# Shaping an antibody against a putative Se/S carrier domain

The target is a putative Se/S carrier protein-like domain-containing protein from a Clostridiales bacterium. The binder is an antibody Fv. All structures and binding effects here are computed, and none is measured.

Target: MQKCILVKSVTHAQKAKSLLSSKGISSYISKQNYSKSLGCAWCVKIESGDINKSINVLESGGVKMTGDIFDV

Starting design: VH: EVQLLESGGDLIQPGGSLRLSCAASGVDLQYSALSWVRQAPGKGLEWVSIISLSSRTSYADSVKGRFTISRDNSKNTLYLQMHSLRAEDTAVYYCARNFLYPLMDVWGKGTTVTVSS VL: DIVMTQSPSFLSASVGDRVTITCRASQGIEDDLAWYQQKPGKAPKLLIQAASTLQSGVPSRFSGSGSGTEFTLTISSLQPEDFATYYCQQYEEARATFGQGTKVEIK

Predicted starting complex, target first:
């Protein structure tokens, strides 16, 4: 089961993936062309078991995330 | 649909304490950043506090040390614990869901706090 | 803190008028600027994010423009339901700040 963390840009998604990798967390990036709230948005896909650690890593690294995280 | 409902506003004397609640539905608060914003009678909007996705908190200088933001994920509820209340804390208090932190896309209806002798 | 200054503070207009409200930031905020509408006794409602992107359900007569330090909200043909107070907000920094508001009243 995976969760999607939306970020504003591909640059934010790339930073997110790099930060997560530095902490041993696997992630995948995909484009979200249908986000009404962001227009064009990017999804950082994380295994559900890693979600809380991932949130901490990304916030500490200054990645702007949306207020929502959802299942994919 | 995301809905937020504030409660706990009251008339209280200076120096008193009060806890505001914000019940959420249609959203899982453990995966949301959340804010309190207040509006004094006839005045503009003033950001008060935010709690991040990882539960890091930040406060406006006017309330720092007196107010504490928190959430209880098991109850899907946001709180604002207020101590040492002053007349200038009199306002309608809104809770809001942050989208693209700290933009506020969903607001509650507000709860009124009045601090007077 | 980034200071947000709105102009004018009050605006008197008739139905059908074109209305323009400006918002100036004390330092560059790129396009991290939101506009909110608030009617008396109601919570604010998000109208525009990213300086120019309309929220779902917002009428097309609303538009936003600007970047850096200067921003505008325009209502192309004012309607009776548009009489309200409008606030800008920067979200470049986590410590959000709002403009003082612009009250749009019926002439």
């Amino acid at each position: 089961m995976q969760k999607c963390i939306l970020v504003k840009s591909v640059t934010h998604a790339q930073k997110a993936k790099s930060l997560l990798s530095s902490k041993g967390i696997s992630s995948y990036i995909s484009k979200q062309n249908y986000s009404k709230s962001l227009g064009c948005a990017w999804c950082v896909k994380i295994e559900s078991g890693d979600i809380n650690k991932s949130i901490n890593v990304l916030e500490s690294g200054g990645v702007k995330m949306t207020g929502d995280i959802f299942d994919v | 649909e995301v809905q937020l409902l504030e409660s706990g506003g009251d008339l209280i004397q200076p120096g008193g304490s009060l806890r505001l609640s914000c019940a959420a539905s249609g959203v899982d608060l453990q995966y949301s950043a959340l804010s309190w914003v207040r509006q004094a009678p006839g005045k503009g909007l003033e950001w008060v506090s935010i709690i991040s996705l990882s539960s890091r908190t930040s406060y406006a200088d006017s309330v720092k040390g007196r107010f504490t933001i928190s959430r209880d994920n098991s109850k899907n509820t946001l709180y604002l614990q207020m101590h040492s209340l002053r007349a200038e804390d009199t306002a309608v208090y809104y809770c809001a869901r942050n989208f693209l932190y700290p933009l506020m896309d969903v607001w509650g209806k507000g709860t009124t706090v009045t601090v007077s002798s | 803190d980034i200071v947000m200054t709105q102009s004018p503070s009050f605006l008197s207009a008739s139905v059908g008028d074109r209305v323009t409200i400006t918002c100036r930031a004390s330092q560059g905020i790129e396009d991290d600027l939101a506009w909110y509408q608030q009617k008396p006794g109601k919570a604010p409602k998000l109208l525009i994010q990213a300086a120019s992107t309309l929220q779902s359900g917002v009428p097309s007569r609303f538009s936003g423009s600007g970047s850096g330090t200067e921003f505008t909200l325009t209502i192309s043909s004012l309607q009776p339901e548009d009489f309200a107070t409008y606030y800008c907000q920067q979200y470049e920094e986590a410590r959000a700040t709002f403009g003082q508001g612009t009250k749009v009243e019926i002439k």

Numbering runs sequentially along each chain. Binder residues are marked heavy or light, and all others belong to the target.

The site comprises a helical face from Ile51 to Ser60, a loop from Gly62 to Asp68, the strand residue Ile69, and Lys8 in another loop. Each trial modifies the incumbent, the best design so far.

## Trial 1

Heavy Phe99, in CDR-H3, packs against Ser37, Leu38 and Thr66. The substitution is heavy Phe99 to Gln.

The ranking is about the same, so the incumbent stays. Glutamine hydrogen-bonds to Ser37 and pairs backbones with Gly67, which may offset the lost packing.

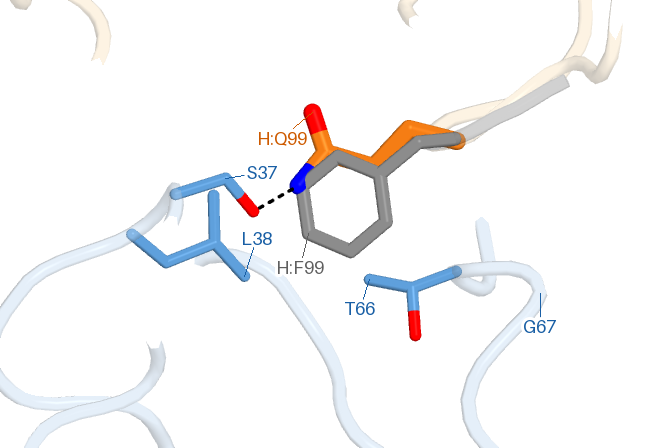
Heavy Phe99 to Gln near Ser37, Leu38, Thr66 and Gly67, with the old side chain gray, the new one orange and the target blue. Here and below, any dashes link polar atoms that lie close in one sampled model; the text counts only contacts that most of the models share.

## Trial 2

Heavy Ser54 to Asp accompanies heavy Phe99 to Trp. The serine, in CDR-H2, hydrogen-bonds to Glu59, while the phenylalanine lies against Ser37, Leu38 and Thr66.

The pair is inferior by the score and is dropped. The model cannot place the binder confidently. Aspartate might repel Glu59, or tryptophan might be too bulky, but the effects cannot be separated.

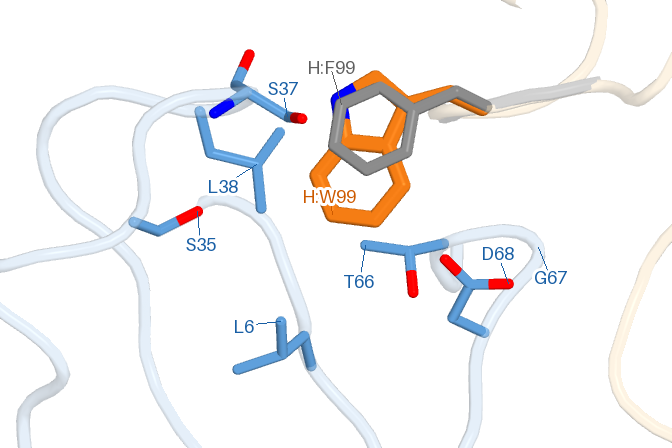
Heavy Phe99 to Trp, overlaid on the earlier pose near Ser37, Leu38 and Thr66.

## Trial 3

This trial combines heavy Ala33 to Ser, light Glu30 to Asp and light Glu93 to Gly. The alanine grazes Gly67, and neither glutamate has a steady partner.

The set is predicted to be harmless but is not kept. None of the new residues engages the target consistently, so probably little changes at the interface.

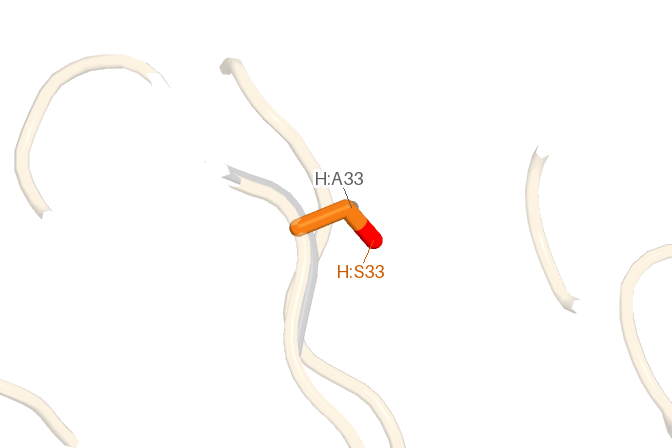
Heavy Ala33 to Ser, with no target residue close enough to draw.

## Trial 4

Light Asp32, in CDR-L1, forms salt bridges with Lys8 and Lys64, and light Ser56 brushes Lys36. The substitutions are light Asp32 to Gln and light Ser56 to Gly.

By the model, binding is about as likely as before, and the incumbent stands. Glutamine only skims the lysines, glycine has no lasting contact, and light Asp31 also loses its bridge to Lys8. The contacts do not explain why these losses cost so little.

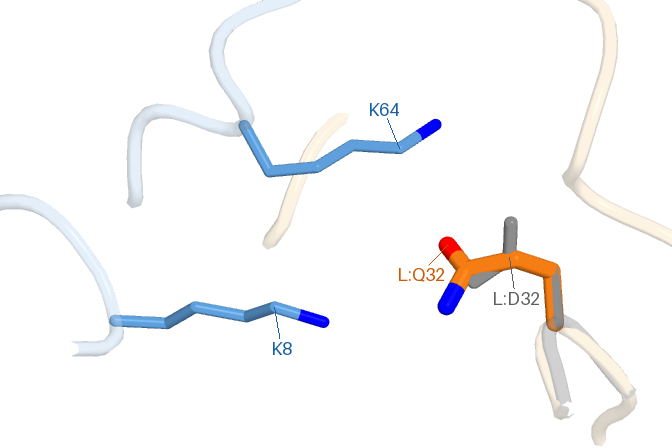
Light Asp32 to Gln beside Lys8 and Lys64, with the old binder overlaid on the new pose.

## Trial 5

Heavy Asn98 to Met is paired with light Ser56 to Gly. The old residues make only glancing contact with Gly67 and Lys36, respectively.

The variant ranks level with the incumbent and is set aside. Glycine again has no steady partner. Methionine bonds to Gly67 backbone to backbone, which suggests its side chain adds little.

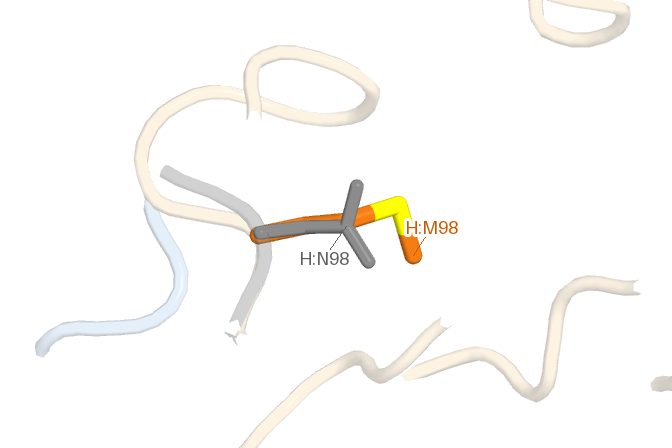
Heavy Asn98 to Met, with no target residue in drawing range.

## Trial 6

The substitutions are heavy Ser32 to Asp and heavy Leu100 to Asp. The serine sits at the fringe of Gly67 and Asp68, and the leucine packs against Lys8.

Together they are predicted to be harmful and are discarded. No reliable pose emerges. Repulsion from Asp68 and the loss of leucine's nonpolar surface are both plausible causes.

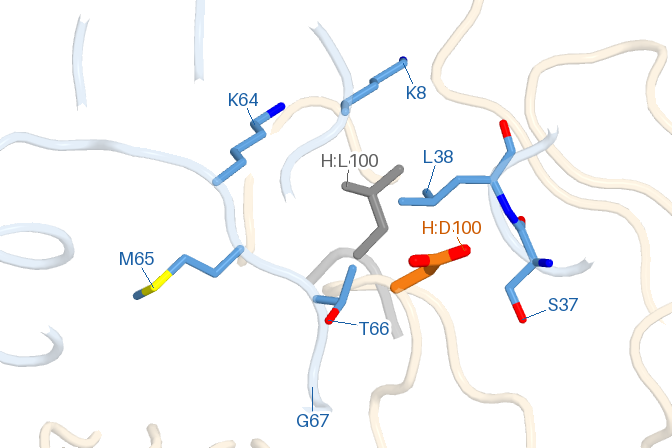
Heavy Leu100 to Asp, overlaid on the earlier pose near Lys8, Lys64 and Thr66.

## Trial 7

Heavy Ser54 to Ala removes a hydroxyl from a residue that bonds to Glu59 through both side chain and backbone.

The variant ranks higher and becomes the incumbent. Alanine keeps the backbone bond and packs against Asn56 and Glu59. A small nonpolar group apparently suits this spot on the helix better than a hydroxyl, which must shed water to bind.

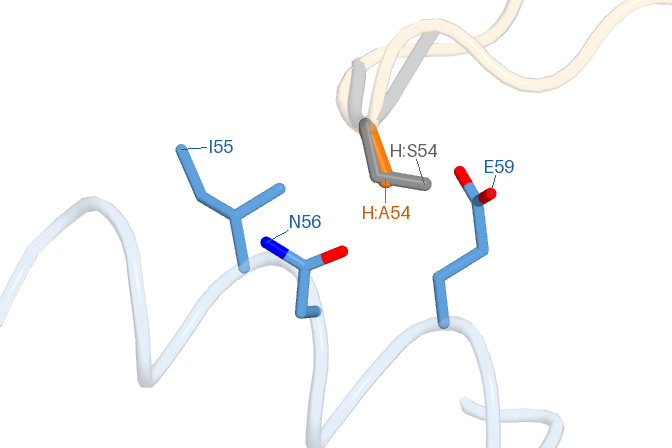
Heavy Ser54 to Ala beside Ile55, Asn56 and Glu59.

## Trial 8

Heavy Ser52 to Thr, heavy Ser58 to Tyr and heavy Pro102 to Ser arrive together. Only the first position has a steady contact, a hydrogen bond to Glu59.

The combination is superior by the score, and all three carry forward. Threonine keeps the bond and adds packing on Glu59, while the other two remain unengaged. Heavy Leu100 and heavy Tyr101 now rest against Lys64, although heavy Arg97 loses its salt bridge to Asp68. Threonine's extra methyl or a resettled CDR-H3 could account for the gain.

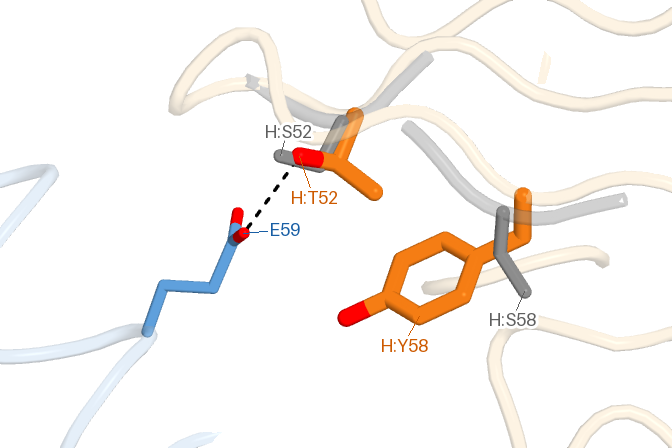
Heavy Ser52 to Thr and heavy Ser58 to Tyr, shown with Glu59.

## Trial 9

Next come heavy Asp105 to Thr and light Ala94 to Phe, both in third CDR loops. Neither old residue contacts the target consistently.

By the model, this design is more likely to bind, and it takes over. Phenylalanine packs on Glu59, while threonine has no steady partner. Heavy Leu53 gains packing on Gly67. Heavy Arg97 bonds to the Gly67 backbone and heavy Leu100 pairs backbones with Thr66, as heavy Phe99 loses its backbone bond to Gly67. Either the added ring or this rearrangement may be responsible.

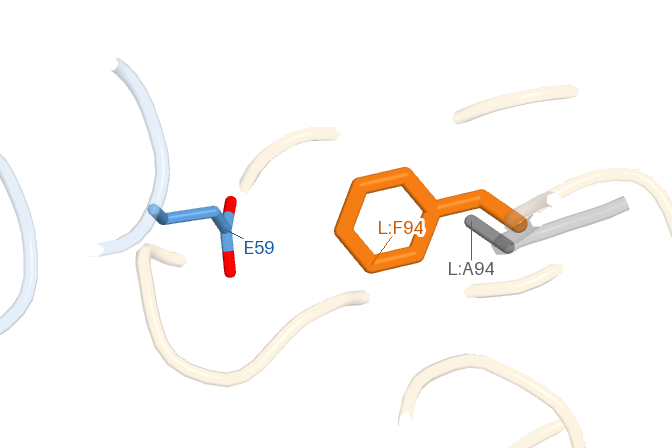
Light Ala94 to Phe beside Glu59.

## Trial 10

Light Tyr91, in CDR-L3, makes a backbone hydrogen bond with Lys64. The substitution is light Tyr91 to Lys.

The score hardly moves, and tyrosine stays. The new lysine finds no stable partner, light Asp32 loses both salt bridges, and heavy Tyr101 shifts from Lys64 to Glu59. Its new contacts there, plus a backbone bond from heavy Leu53 to Glu59, may compensate.

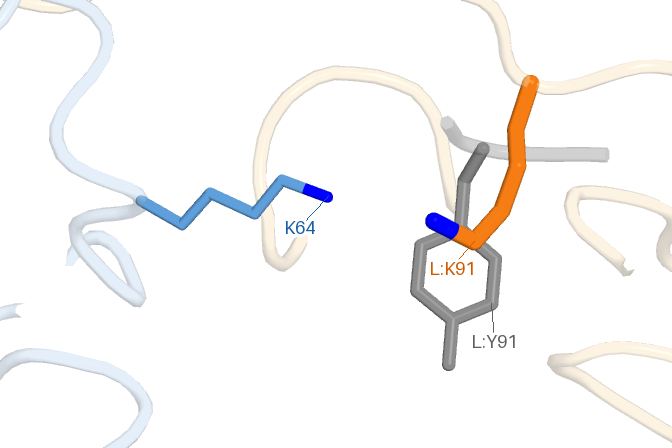
Light Tyr91 to Lys near Lys64.

## Trial 11

Heavy Phe99 to Ser joins light Glu93 to Thr. The phenylalanine now packs on Thr66 and Asp68, while the glutamate has no steady contact.

The pair is predicted to be helpful, and both substitutions are kept. Serine packs against Thr66 and hydrogen-bonds to its backbone, while threonine stays unengaged. Light Glu30 gains a salt bridge to Lys8 and light Glu92 a backbone bond to Lys64, though heavy Leu100 loses its bond to Thr66. A small polar residue may fit the target loop better, but the partner substitution could also contribute.

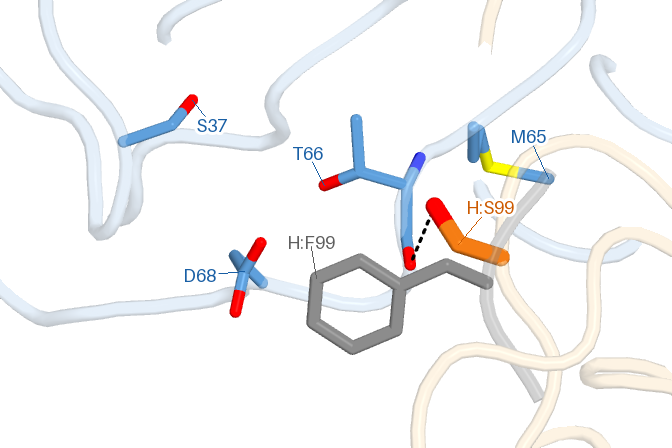
Heavy Phe99 to Ser among Ser37, Met65, Thr66 and Asp68.

## Trial 12

Heavy Ser99 to Asp puts a charge in place of the serine that packs on Thr66 and bonds to its backbone.

The two designs rank about equally, so serine remains. Aspartate keeps the packing and bonds to the Gly67 backbone instead. That bond may help offset its nearness to the like-charged Asp68 and the loss of heavy Leu53's packing on Gly67.

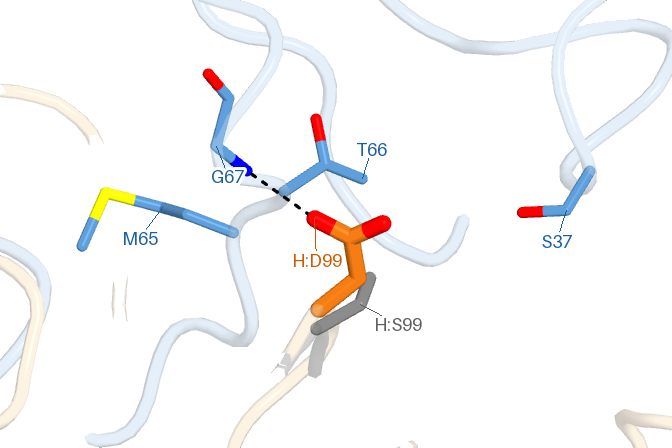
Heavy Ser99 to Asp near Ser37, Met65, Thr66 and Gly67.

## Trial 13

This trial makes heavy Ser99 to Ala, light Asp32 to Tyr and light Ser56 to Asn. The first residue bonds to Thr66, the second bridges Lys8 and Lys64, and the third has no steady partner.

The variant ranks lower and is rejected. Alanine only brushes Met65 and Thr66, tyrosine packs on Lys64, and asparagine grazes Lys36. Light Gln49 gains a bond to the Ser37 backbone, but light Glu30 and light Glu92 lose their bridges to Lys8 and Lys64. The combined polar losses may explain the drop, though trial 4 tolerated losing bridges to these lysines.

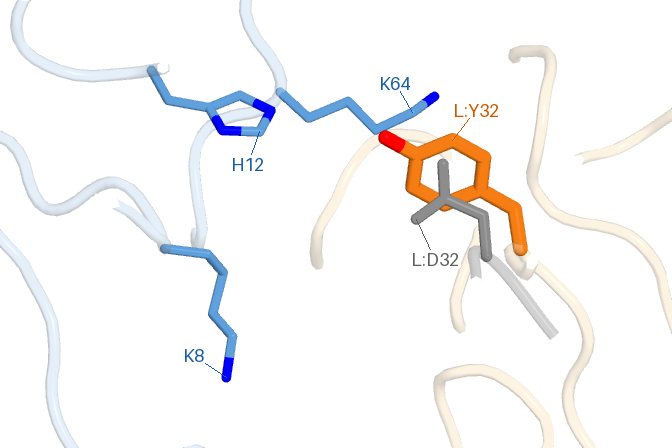
Light Asp32 to Tyr near Lys8, His12 and Lys64.

## Trial 14

Heavy Arg97 to Gly, heavy Asn98 to Asp and light Asp32 to Val are combined. The arginine bonds to the Gly67 backbone, the asparagine skims Thr66, and the aspartate bridges both lysines.

By the model, this variant is far less likely to bind, and it is dropped. Its pose is uncertain. Since the other two positions have tolerated different replacements, losing the arginine is a reasonable suspect, but it is never tested alone.

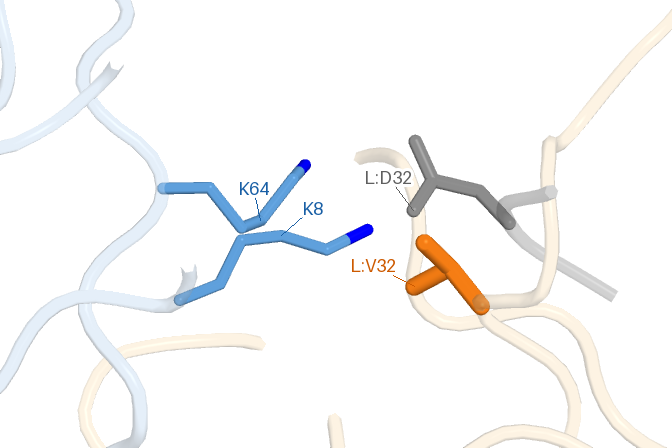
Light Asp32 to Val with Lys8 and Lys64.

## Trial 15

Heavy Arg56, in CDR-H2, forms a salt bridge with Glu59 and a hydrogen bond with Ser60. Heavy Arg56 to Asp reverses its charge.

The reversal is predicted to be harmless, though arginine is retained. Aspartate loses both interactions and sits near the like-charged Glu59. The contacts leave this tolerance unexplained.

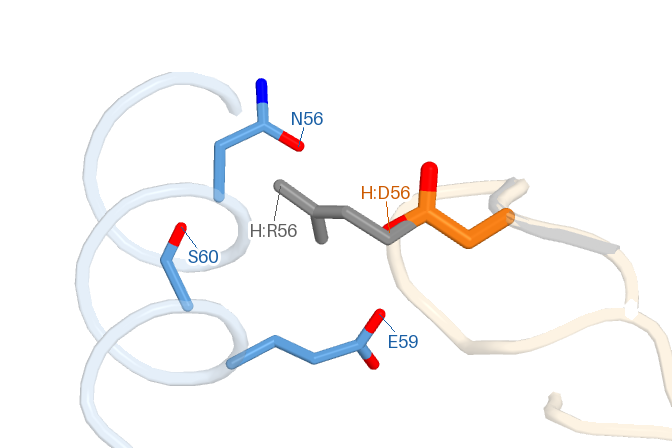
Heavy Arg56 to Asp near Asn56, Glu59 and Ser60.

## The resulting design

The best design comes from trial 11 and includes the substitutions from trials 7, 8 and 9. It ranks far higher than the start, with a confidently predicted interface.

Final design: VH: EVQLLESGGDLIQPGGSLRLSCAASGVDLQYSALSWVRQAPGKGLEWVSIITLASRTYYADSVKGRFTISRDNSKNTLYLQMHSLRAEDTAVYYCARNSLYSLMTVWGKGTTVTVSS VL: DIVMTQSPSFLSASVGDRVTITCRASQGIEDDLAWYQQKPGKAPKLLIQAASTLQSGVPSRFSGSGSGTEFTLTISSLQPEDFATYYCQQYETFRATFGQGTKVEIK

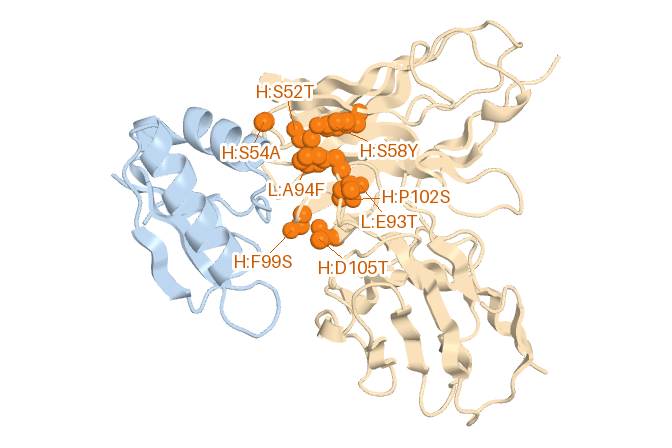
The final complex, with the target pale blue, the binder pale orange and side chains that differ from the start as orange spheres.

## What this target wants

On the helix, the predictions favor surrounding Glu59 with packing and hydrogen bonds. Small, nonpolar heavy Ala54 is the only gain isolated by a single substitution. Heavy Thr52 and aromatic light Phe94 also pack there, each having arrived with other changes. Heavy Tyr31 covers Ile51, Ile55 and Ile69, and heavy Leu53 covers Met65 and Gly67, though neither is varied.

Along the target loop, the favored design bonds to the backbone through heavy Arg97, small polar heavy Ser99 and heavy Leu100. That leucine and heavy Tyr101 also pack against Lys64. Acidic light Glu30, light Asp31, light Asp32 and light Glu92 meet Lys8 and Lys64. Salt bridges are not always decisive, however, since those of light Asp32 and heavy Arg56 can be lost with little predicted effect.

The predictions disfavor aspartate at heavy 54 with tryptophan at heavy 99, and aspartates at both heavy 32 and heavy 100. They also disfavor combinations that remove the polar side chain at heavy 97 or heavy 99 along with the charge at light 32.